Student: The target is the nitrite reductase/ring-hydroxylating ferredoxin subunit from Thermonema.

Target sequence: MDSKLQWIALPIEKSQLNEQLPPGKLCRIRINNFFLCLAHTTQGNVYAIEDSCPHRGAPLHQGRLNDYEEIICPLHDYRFDLRTGRAAQHYFGCSDALVFPLRWQAGQLYVGLPEKLLDK

Starting minibinder: MFKLYRYIYVDVREFPIGKGPHLYFVIRASKDRDDIEEKDFDLIIEKLKELVGRPVSIMETPSGTIVIQVEIKNKSQAEELLKIVKEVLQ

The two are predicted to dock like this:
């Protein structure tokens, strides 16, 4: 099966980003049966990461952001780089997290998700 | 564009870029209202996905606003989807 990105419009407009998702905040976006965490850092960057923490599936959107562009899992404070998904250190039984590309197009935010993650 | 219920709004949004517009059917709701249960959103999402055959997204903002969105082909499809949303929400 070819792994191919499908670009999906998220319900976020660039002109309304700070109102919809203030800096320093996280939200969950469900796309069919897939759960995505969207992070708006205090540096002004927006990132997309899987919402299920690689350790034990804790919802990352219920966690926190730090000043180093990392998301902090609410269960055991495991940290993941929002740009790459890389775990901040070698955590026992924990992989890196899946991250997904974002694009702004005509003021609308899009996420690229592999087709295999979407329920057809 | 349309207000279906006290705190539920439906809109059809058009984003003209490149080779023509992309149309989206959008539902906005407040999750903290007593007259909407979590399972009603699940049913709406299932019906929208079945009818359109495209991914349906749902976002809850930190303030508790729920936004449901799906790309549609044309405005007549929006009218069909609106009837379904009304039926589910009564």
């Amino acid at each position: 099966m070819d792994s191919k990105l499908q670009w999906i419009a998220l319900p976020i407009e660039k002109s309304q980003l700070n109102e919809q998702l203030p800096p320093g905040k996280l939200c969950r976006i469900r796309i069919n049966n897939f759960f995505l965490c969207l992070a708006h850092t205090t540096q002004g960057n927006v990132y997309a990461i899987e919402d299920s923490c690689p350790h034990r599936g804790a919802p990352l959107h219920q966690g926190r952001l730090n000043d180093y562009e990392e998301i902090i899992c609410p269960l055991h404070d495991y940290r993941f780089d929002l740009r790459t998904g890389r775990a901040a250190q070698h955590y026992f039984g924990c992989s890196d997290a899946l991250v997904f590309p974002l694009r702004w197009q005509a003021g609308q935010l899009y996420v690229g998700l592999p087709e295999k993650l979407l329920d057809k | 564009m349309f207000k279906l219920y006290r705190y539920i709004y439906v809109d059809v949004r058009e984003f003209p870029i490149g080779k023509g517009p992309h149309l989206y059917f959008v539902i906005r709701a407040s999750k903290d209202r007593d007259d909407i249960e979590e399972k009603d959103f699940d049913l709406i999402i299932e019906k929208l996905k079945e009818l359109v055959g495209r991914p349906v997204s749902i976002m809850e903002t930190p303030s508790g606003t729920i936004v449901i969105q799906v790309e549609i082909k044309n405005k007549s499809q929006a009218e069909e989807l609106l009837k379904i949303v009304k039926e589910v929400l009564q």

Tutor: All structures and binding effects here come from computer prediction, not from laboratory measurement.

Student: The first step is G18I, at a binder loop glycine with no steady target contact. What happens?

Tutor: Predicted binding is essentially unchanged, so the starting design remains the baseline, our best so far. The isoleucine only grazes target Q105, probably too lightly to matter.

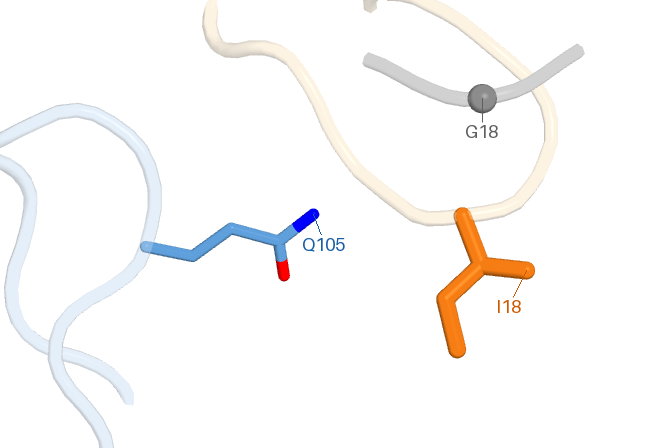
G18I near target Q105, with the old side chain gray, the new one orange and target residues blue. Only one of the repeated predictions is pictured each time, with dashes for its possible hydrogen bonds; the text follows the consensus of the predictions, so the two can differ.

Student: Next come E60D and K75E. Binder E60, on strand 4, brushes target C27 and R28, while K75, on helix 2, has no lasting contact.

Tutor: The pair is predicted to boost binding and becomes the baseline. D60 forms a backbone-to-backbone hydrogen bond with target R28, and E75 stays off the interface. The shorter acid may help the two strands pair, although neither mutation is tested alone.

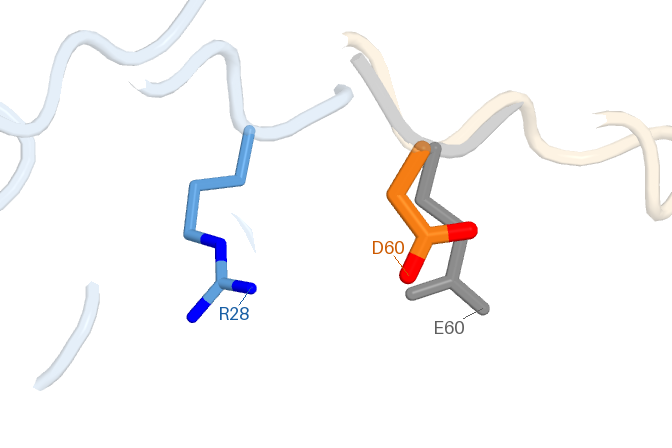
E60D beside target R28.

Student: What about V56H? This binder loop valine hydrogen-bonds through its backbone to target N32.

Tutor: It underperforms in silico, and the complex has no reliable predicted arrangement. A bulky ring may not fit where the backbones come so close, but that is a guess.

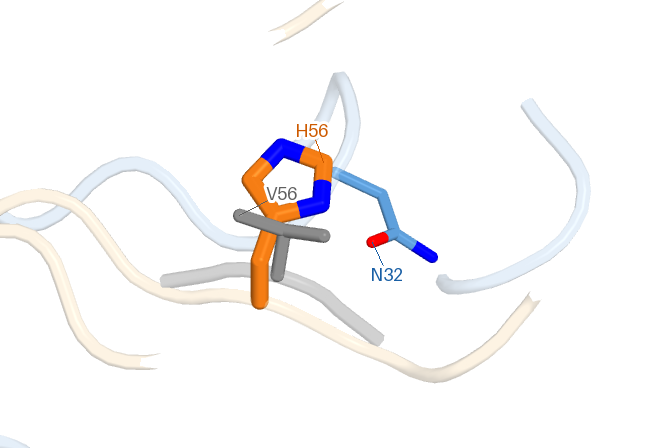
V56H with target N32.

Student: Now R13L, F15Y and K49E. On binder strand 2, R13 forms a salt bridge with target E13 and a hydrogen bond with Q108, and F15 skims target Y110. K49, on helix 1, grazes target N32.

Tutor: Together they are predicted to diminish binding, and the binder's placement becomes uncertain. Leucine cannot keep the salt bridge, and K49E reverses a charge, so either could contribute. We keep the baseline.

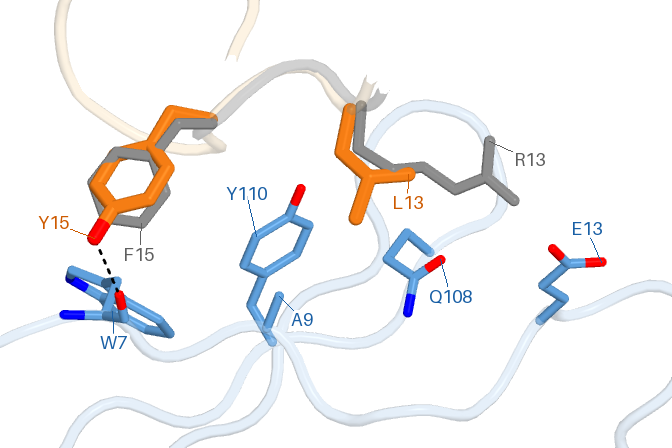
R13L and F15Y with target A9, E13, Q108 and Y110.

Student: Suppose F15Y comes with I45H and S57A. Binder F15 skims target Y110, I45 on helix 1 rests against target R30 and N32, and S57 on strand 4 lightly meets target A9, P11, R30 and I31.

Tutor: This combination outperforms in silico, and all three carry forward. Y15 lies against target A9 and Q108, H45 keeps the isoleucine's partners, and A57 makes only faint contact. Binder D60 also gains a salt bridge with target R28. Histidine plausibly suits its polar neighbours better than isoleucine, but the credit is shared.

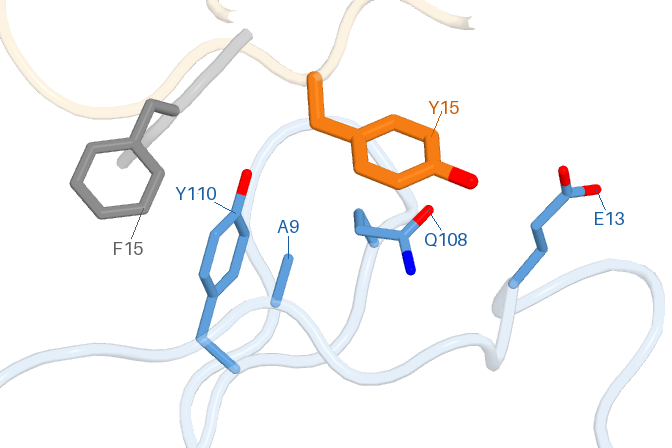
F15Y among target A9, E13, Q108 and Y110.

Student: How do R13H, P55D and V67I fare? Binder R13 pairs with target E13, the loop residue P55 leans on target I8, and V67 on strand 5 meets target P11.

Tutor: The prediction is for diminished binding. H13 gives up the salt bridge, while I67 still meets P11. D55 adds contact with target I31 and hydrogen-bonds to N32, but binder V56 loses its backbone bonds to N32. Those losses may outweigh the gains.

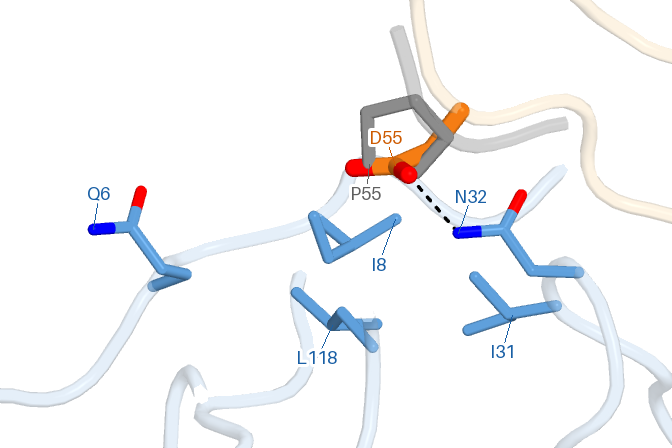
P55D with target Q6, I8, I31, N32 and L118.

Student: Then P16I, Y24V and H45W. Binder P16 on strand 2 touches target A106, Y24 on strand 3 touches target A9, and H45 lies against target R30 and N32.

Tutor: This set underperforms by a wide margin in silico, with no trustworthy docking. Tryptophan could crowd the R30 region, valine may fall short of A9, and replacing proline could loosen the backbone. These possibilities cannot be separated.

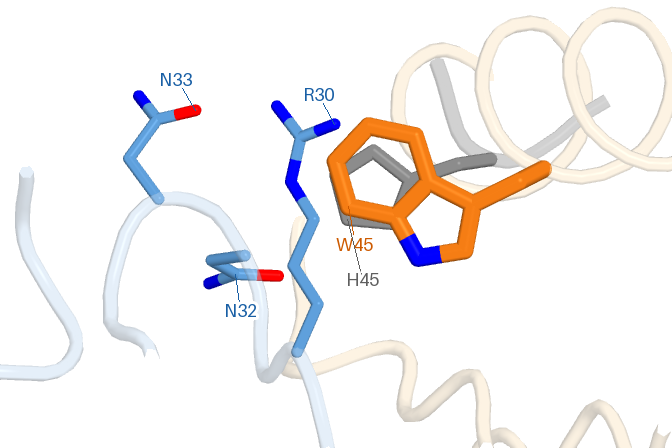
H45W beside target R30, N32 and N33.

Student: And K49L with P55E? Binder K49 rests on target N32, and P55 on target I8.

Tutor: They are predicted to diminish binding. L49 retains N32, and E55 keeps I8, reaches target I31 and L118, and hydrogen-bonds to Q6. Elsewhere, binder D60 loses its salt bridge and Y15 leaves target A9. Both steps with an acid at 55 lose ground, so proline's rigidity may help hold this loop, though other mutations accompany each.

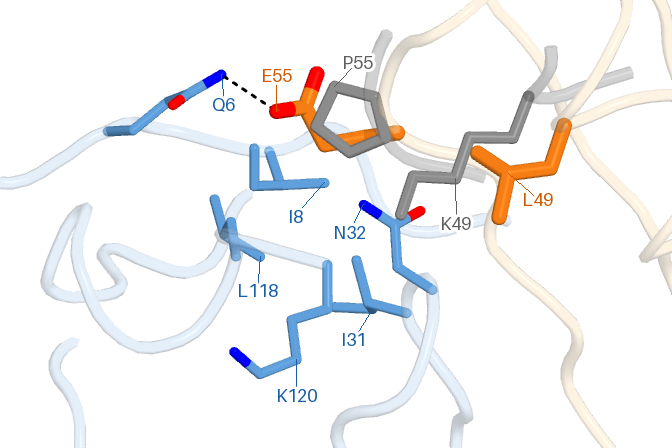
P55E and K49L with target Q6, I8, I31, N32 and L118.

Student: What does Y15K do alone? The binder's tyrosine sits against target A9 and Q108.

Tutor: It ties with the baseline in silico, so tyrosine stays. Lysine gives up A9 but lies along Q108 and hydrogen-bonds to it. An aromatic ring appears dispensable here.

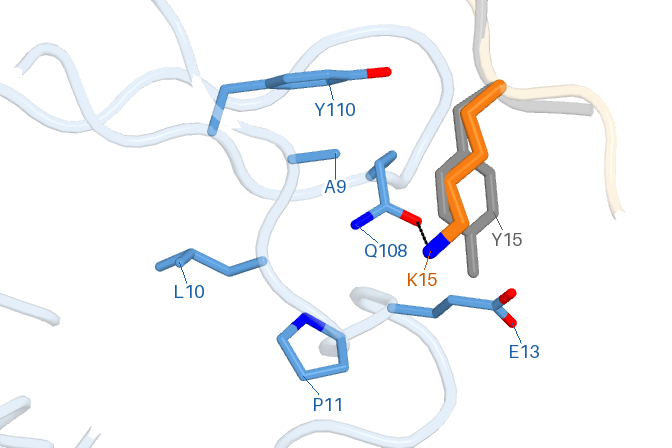
Y15K near target A9, Q108 and Y110.

Student: Now I58Q. On binder strand 4, I58 makes a backbone hydrogen bond with target R30 and also presses against that residue.

Tutor: It is predicted to boost binding greatly, giving a new baseline. Q58 keeps the backbone bond without the packing, and binder M59 gains contact with target Q20. The contacts do not explain so large a gain. Perhaps removing a branched, greasy group beside a charged arginine lets the strands settle together.

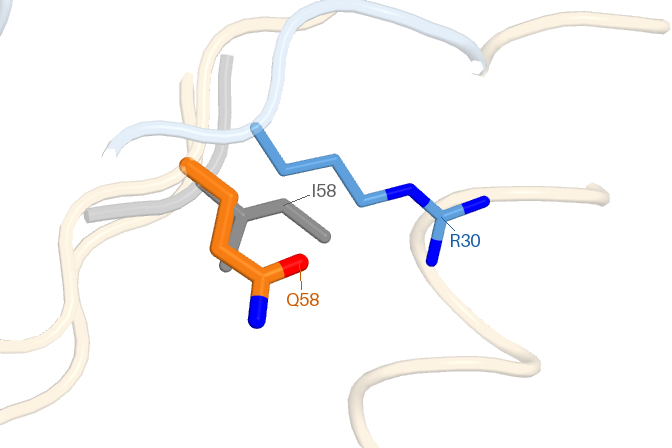
I58Q beside target R30.

Student: Next are E46A and A57I. Binder E46, on helix 1, now has a salt bridge with target R30, and A57 brushes target I8, A9, L10, R30 and I31.

Tutor: The pair underperforms in silico. A46 loses touch with the target, while I57 nestles against target I8 and P11. The added hydrophobic contact may not repay the lost charge pair, or isoleucine may be too large for this spot.

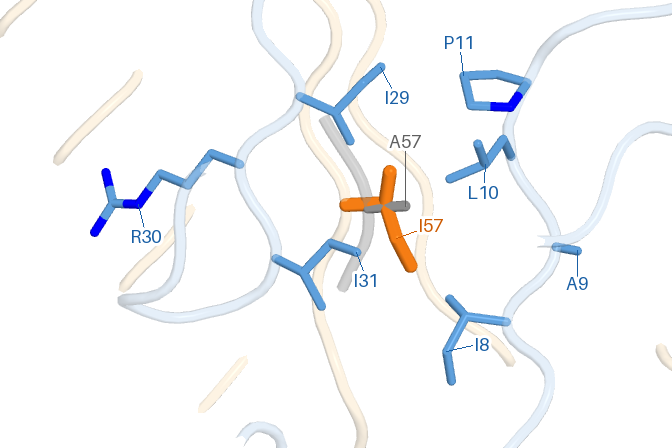
A57I among target I8, A9, P11, R30 and I31.

Student: What if Y15K is paired with Q69L? Binder Y15 contacts target A9 and Q108. Q69, on strand 5, hydrogen-bonds to target A9's backbone and rests on P11.

Tutor: Predicted binding holds about level, and neither is kept. L69 trades the hydrogen bond for nonpolar contact with A9 and still meets P11, while K15 just skims target Y110. Binder Y24 gains a hydrogen bond to Y110 as P16 loses one. These exchanges seem to cancel.

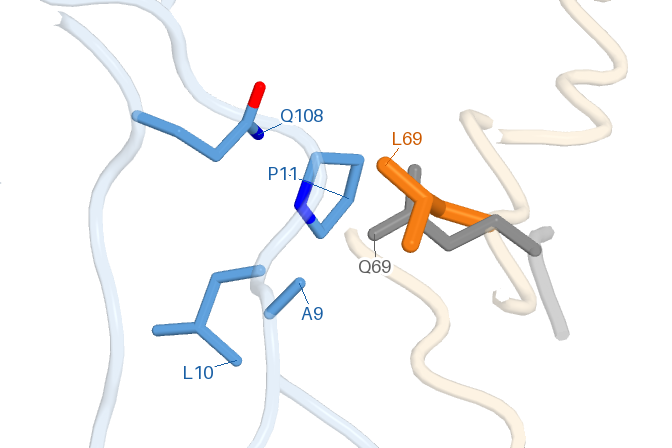
Q69L with target A9, L10, P11 and Q108.

Student: How about E46D, K49L and R54W? Binder E46 pairs with target R30, K49 touches target N32 and hydrogen-bonds to N33, and the loop residue R54 grazes N32.

Tutor: They match the baseline in silico without replacing it. D46 preserves the salt bridge, L49 keeps N32 but loses the bond to N33, and W54 remains marginal. This suggests that either acid can serve at 46 and that the N33 bond is expendable.

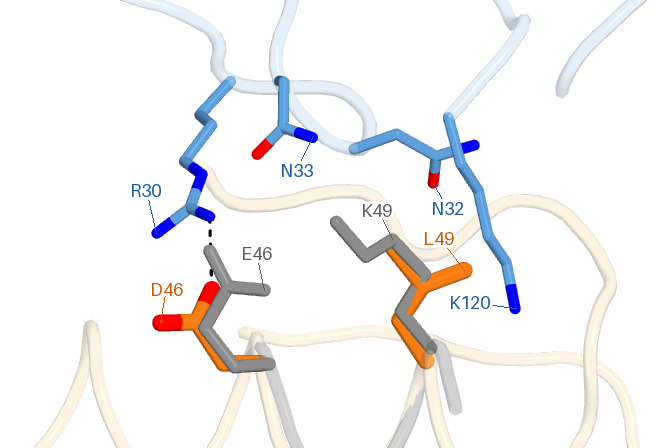
K49L and E46D with target R30, N32 and N33.

Student: Here is G18I on the current baseline, where the binder's glycine faintly touches target Q105.

Tutor: Again, predicted binding hardly moves, and glycine stays. I18 finds no steady partner. Binder R13 loses its salt bridge with target E13, and Y15 shifts from target Q108 to Q105, so this edge seems able to rearrange at little cost.

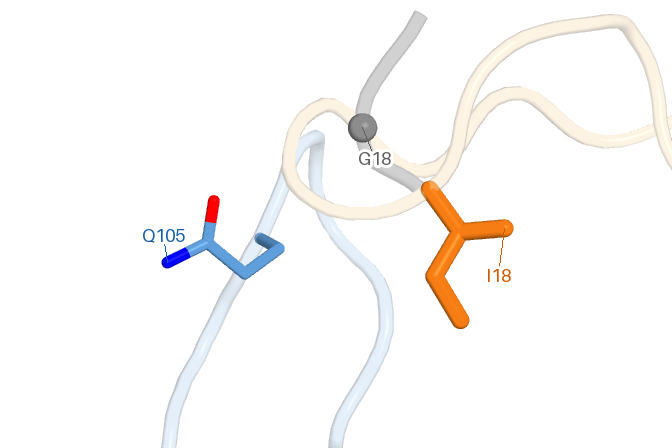
G18I with target Q105.

Student: And V67F, where the binder's valine meets target P11?

Tutor: It comes out about even in silico and is not adopted. Phenylalanine also rests on P11, while binder M59 loses target Q20. Valine apparently supplies enough hydrophobic surface already.

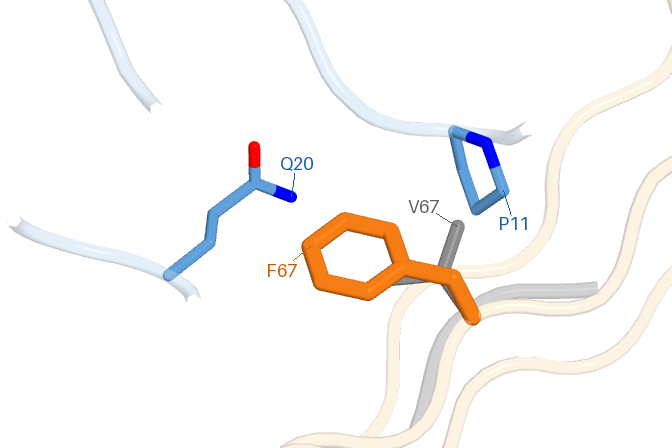
V67F with target P11 and Q20.

Student: What about Q58Y? Binder Q58 holds the backbone hydrogen bond to target R30.

Tutor: Tyrosine is predicted to diminish binding, although that bond survives. Binder K49 ends up near target R30, and binder D11 near target E13, both pairings of like charge. Binder R13 loses its salt bridge, and P16 leaves target A106. As with isoleucine, a bulky, largely nonpolar group here may disturb how the binder sits.

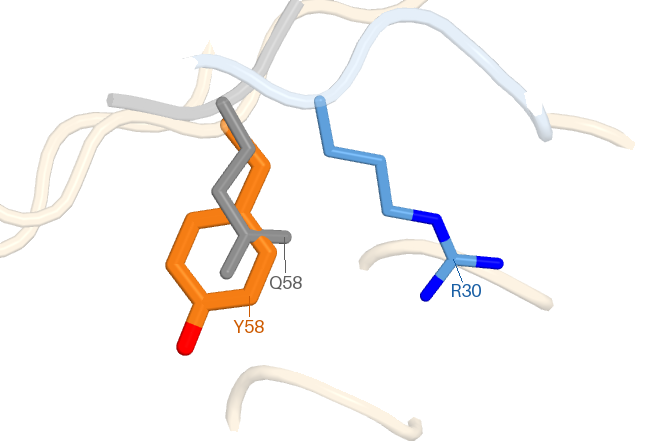
Q58Y beside target R30.

Student: Now Y15H, K49H and V56S. Binder Y15 meets target A9 and Q108, K49 meets target N32 and N33, and V56 is backbone-bonded to N32.

Tutor: These underperform in silico. S56 preserves the backbone bonds, but H15 has no steady contact and H49 loses N33. Binder P16 and I17 also let go of target Y110, and Y24 of target A9. Weakening that whole patch may be the cost, though no single mutation can be blamed.

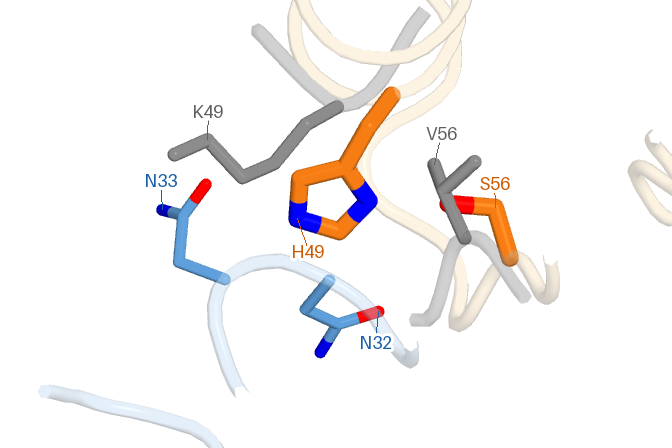
V56S and K49H with target N32 and N33.

Student: What happens with Q58A and D60Y? Their backbones bond to target R30 and R28 respectively, and binder D60 also has a salt bridge with R28.

Tutor: No clear change in binding is predicted, so the baseline stands. Both backbone bonds persist, and Y60 lies against R28, perhaps making up for the salt bridge. Alanine's apparent acceptability suggests that position 58 benefits more from shedding hydrophobic bulk than from glutamine's amide.

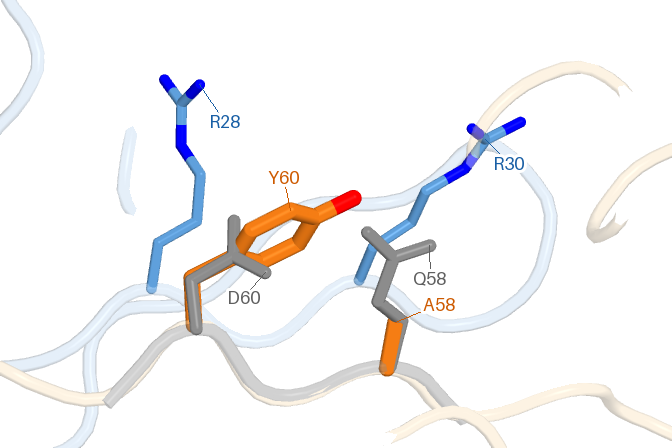
D60Y and Q58A with target R28 and R30.

Student: Then Y15L, G18K and V67L. Binder Y15 contacts target A9 and Q108, G18 brushes target Q105, and V67 rests on target P11.

Tutor: The set performs on a par with the baseline in silico and is not kept. L15 retains Q108, K18 only grazes Q105, and L67 still covers P11. All three positions seem fairly tolerant.

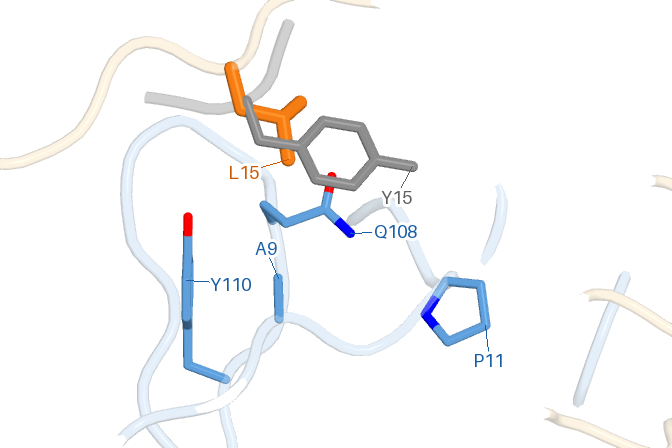
Y15L near target A9, P11, Q108 and Y110.

Student: Which design comes out best overall?

Tutor: The one carrying F15Y, I45H, S57A, I58Q, E60D and K75E. It far outperforms the start in silico, and its interface is predicted with confidence.

Final sequence: MFKLYRYIYVDVREYPIGKGPHLYFVIRASKDRDDIEEKDFDLIHEKLKELVGRPVAQMDTPSGTIVIQVEIKNESQAEELLKIVKEVLQ

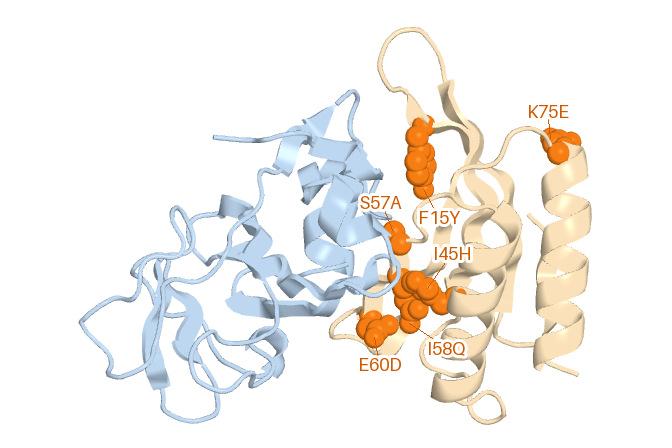
The final complex, with the target pale blue, the binder pale orange and side chains that differ from the start as orange spheres.

Student: So what does this target want from a binder?

Tutor: The predictions favor pairing with its exposed strand, through backbone hydrogen bonds from binder positions 56, 58 and 60 to target N32, R30 and R28. Valine serves at 56, a small residue at 57, and glutamine, or possibly alanine, at 58. Acids at binder 38 and 60 meet target R28, those at 42 and 46 meet R30, and binder H45 and K49 lie against N32.

The modelled hydrophobic contact centres on binder M59, against target P11, I12, C27 and I29. Binder V67 and Q69 also cover P11, P55 meets target I8, and P62 meets target L21 and K25. At the more adaptable edge, binder R13 pairs with target E13, while Y15, P16, I17 and Y24 contact the patch of target A9, A106, Q108 and Y110.

The clearest predicted liabilities are isoleucine or tyrosine at binder 58 and histidine at 56. Combined mutations also argue, less firmly, against acids at 55, tryptophan at 45, and losing the charges at 13 or 46. Extra bulk at 18 or 67 brings no predicted gain.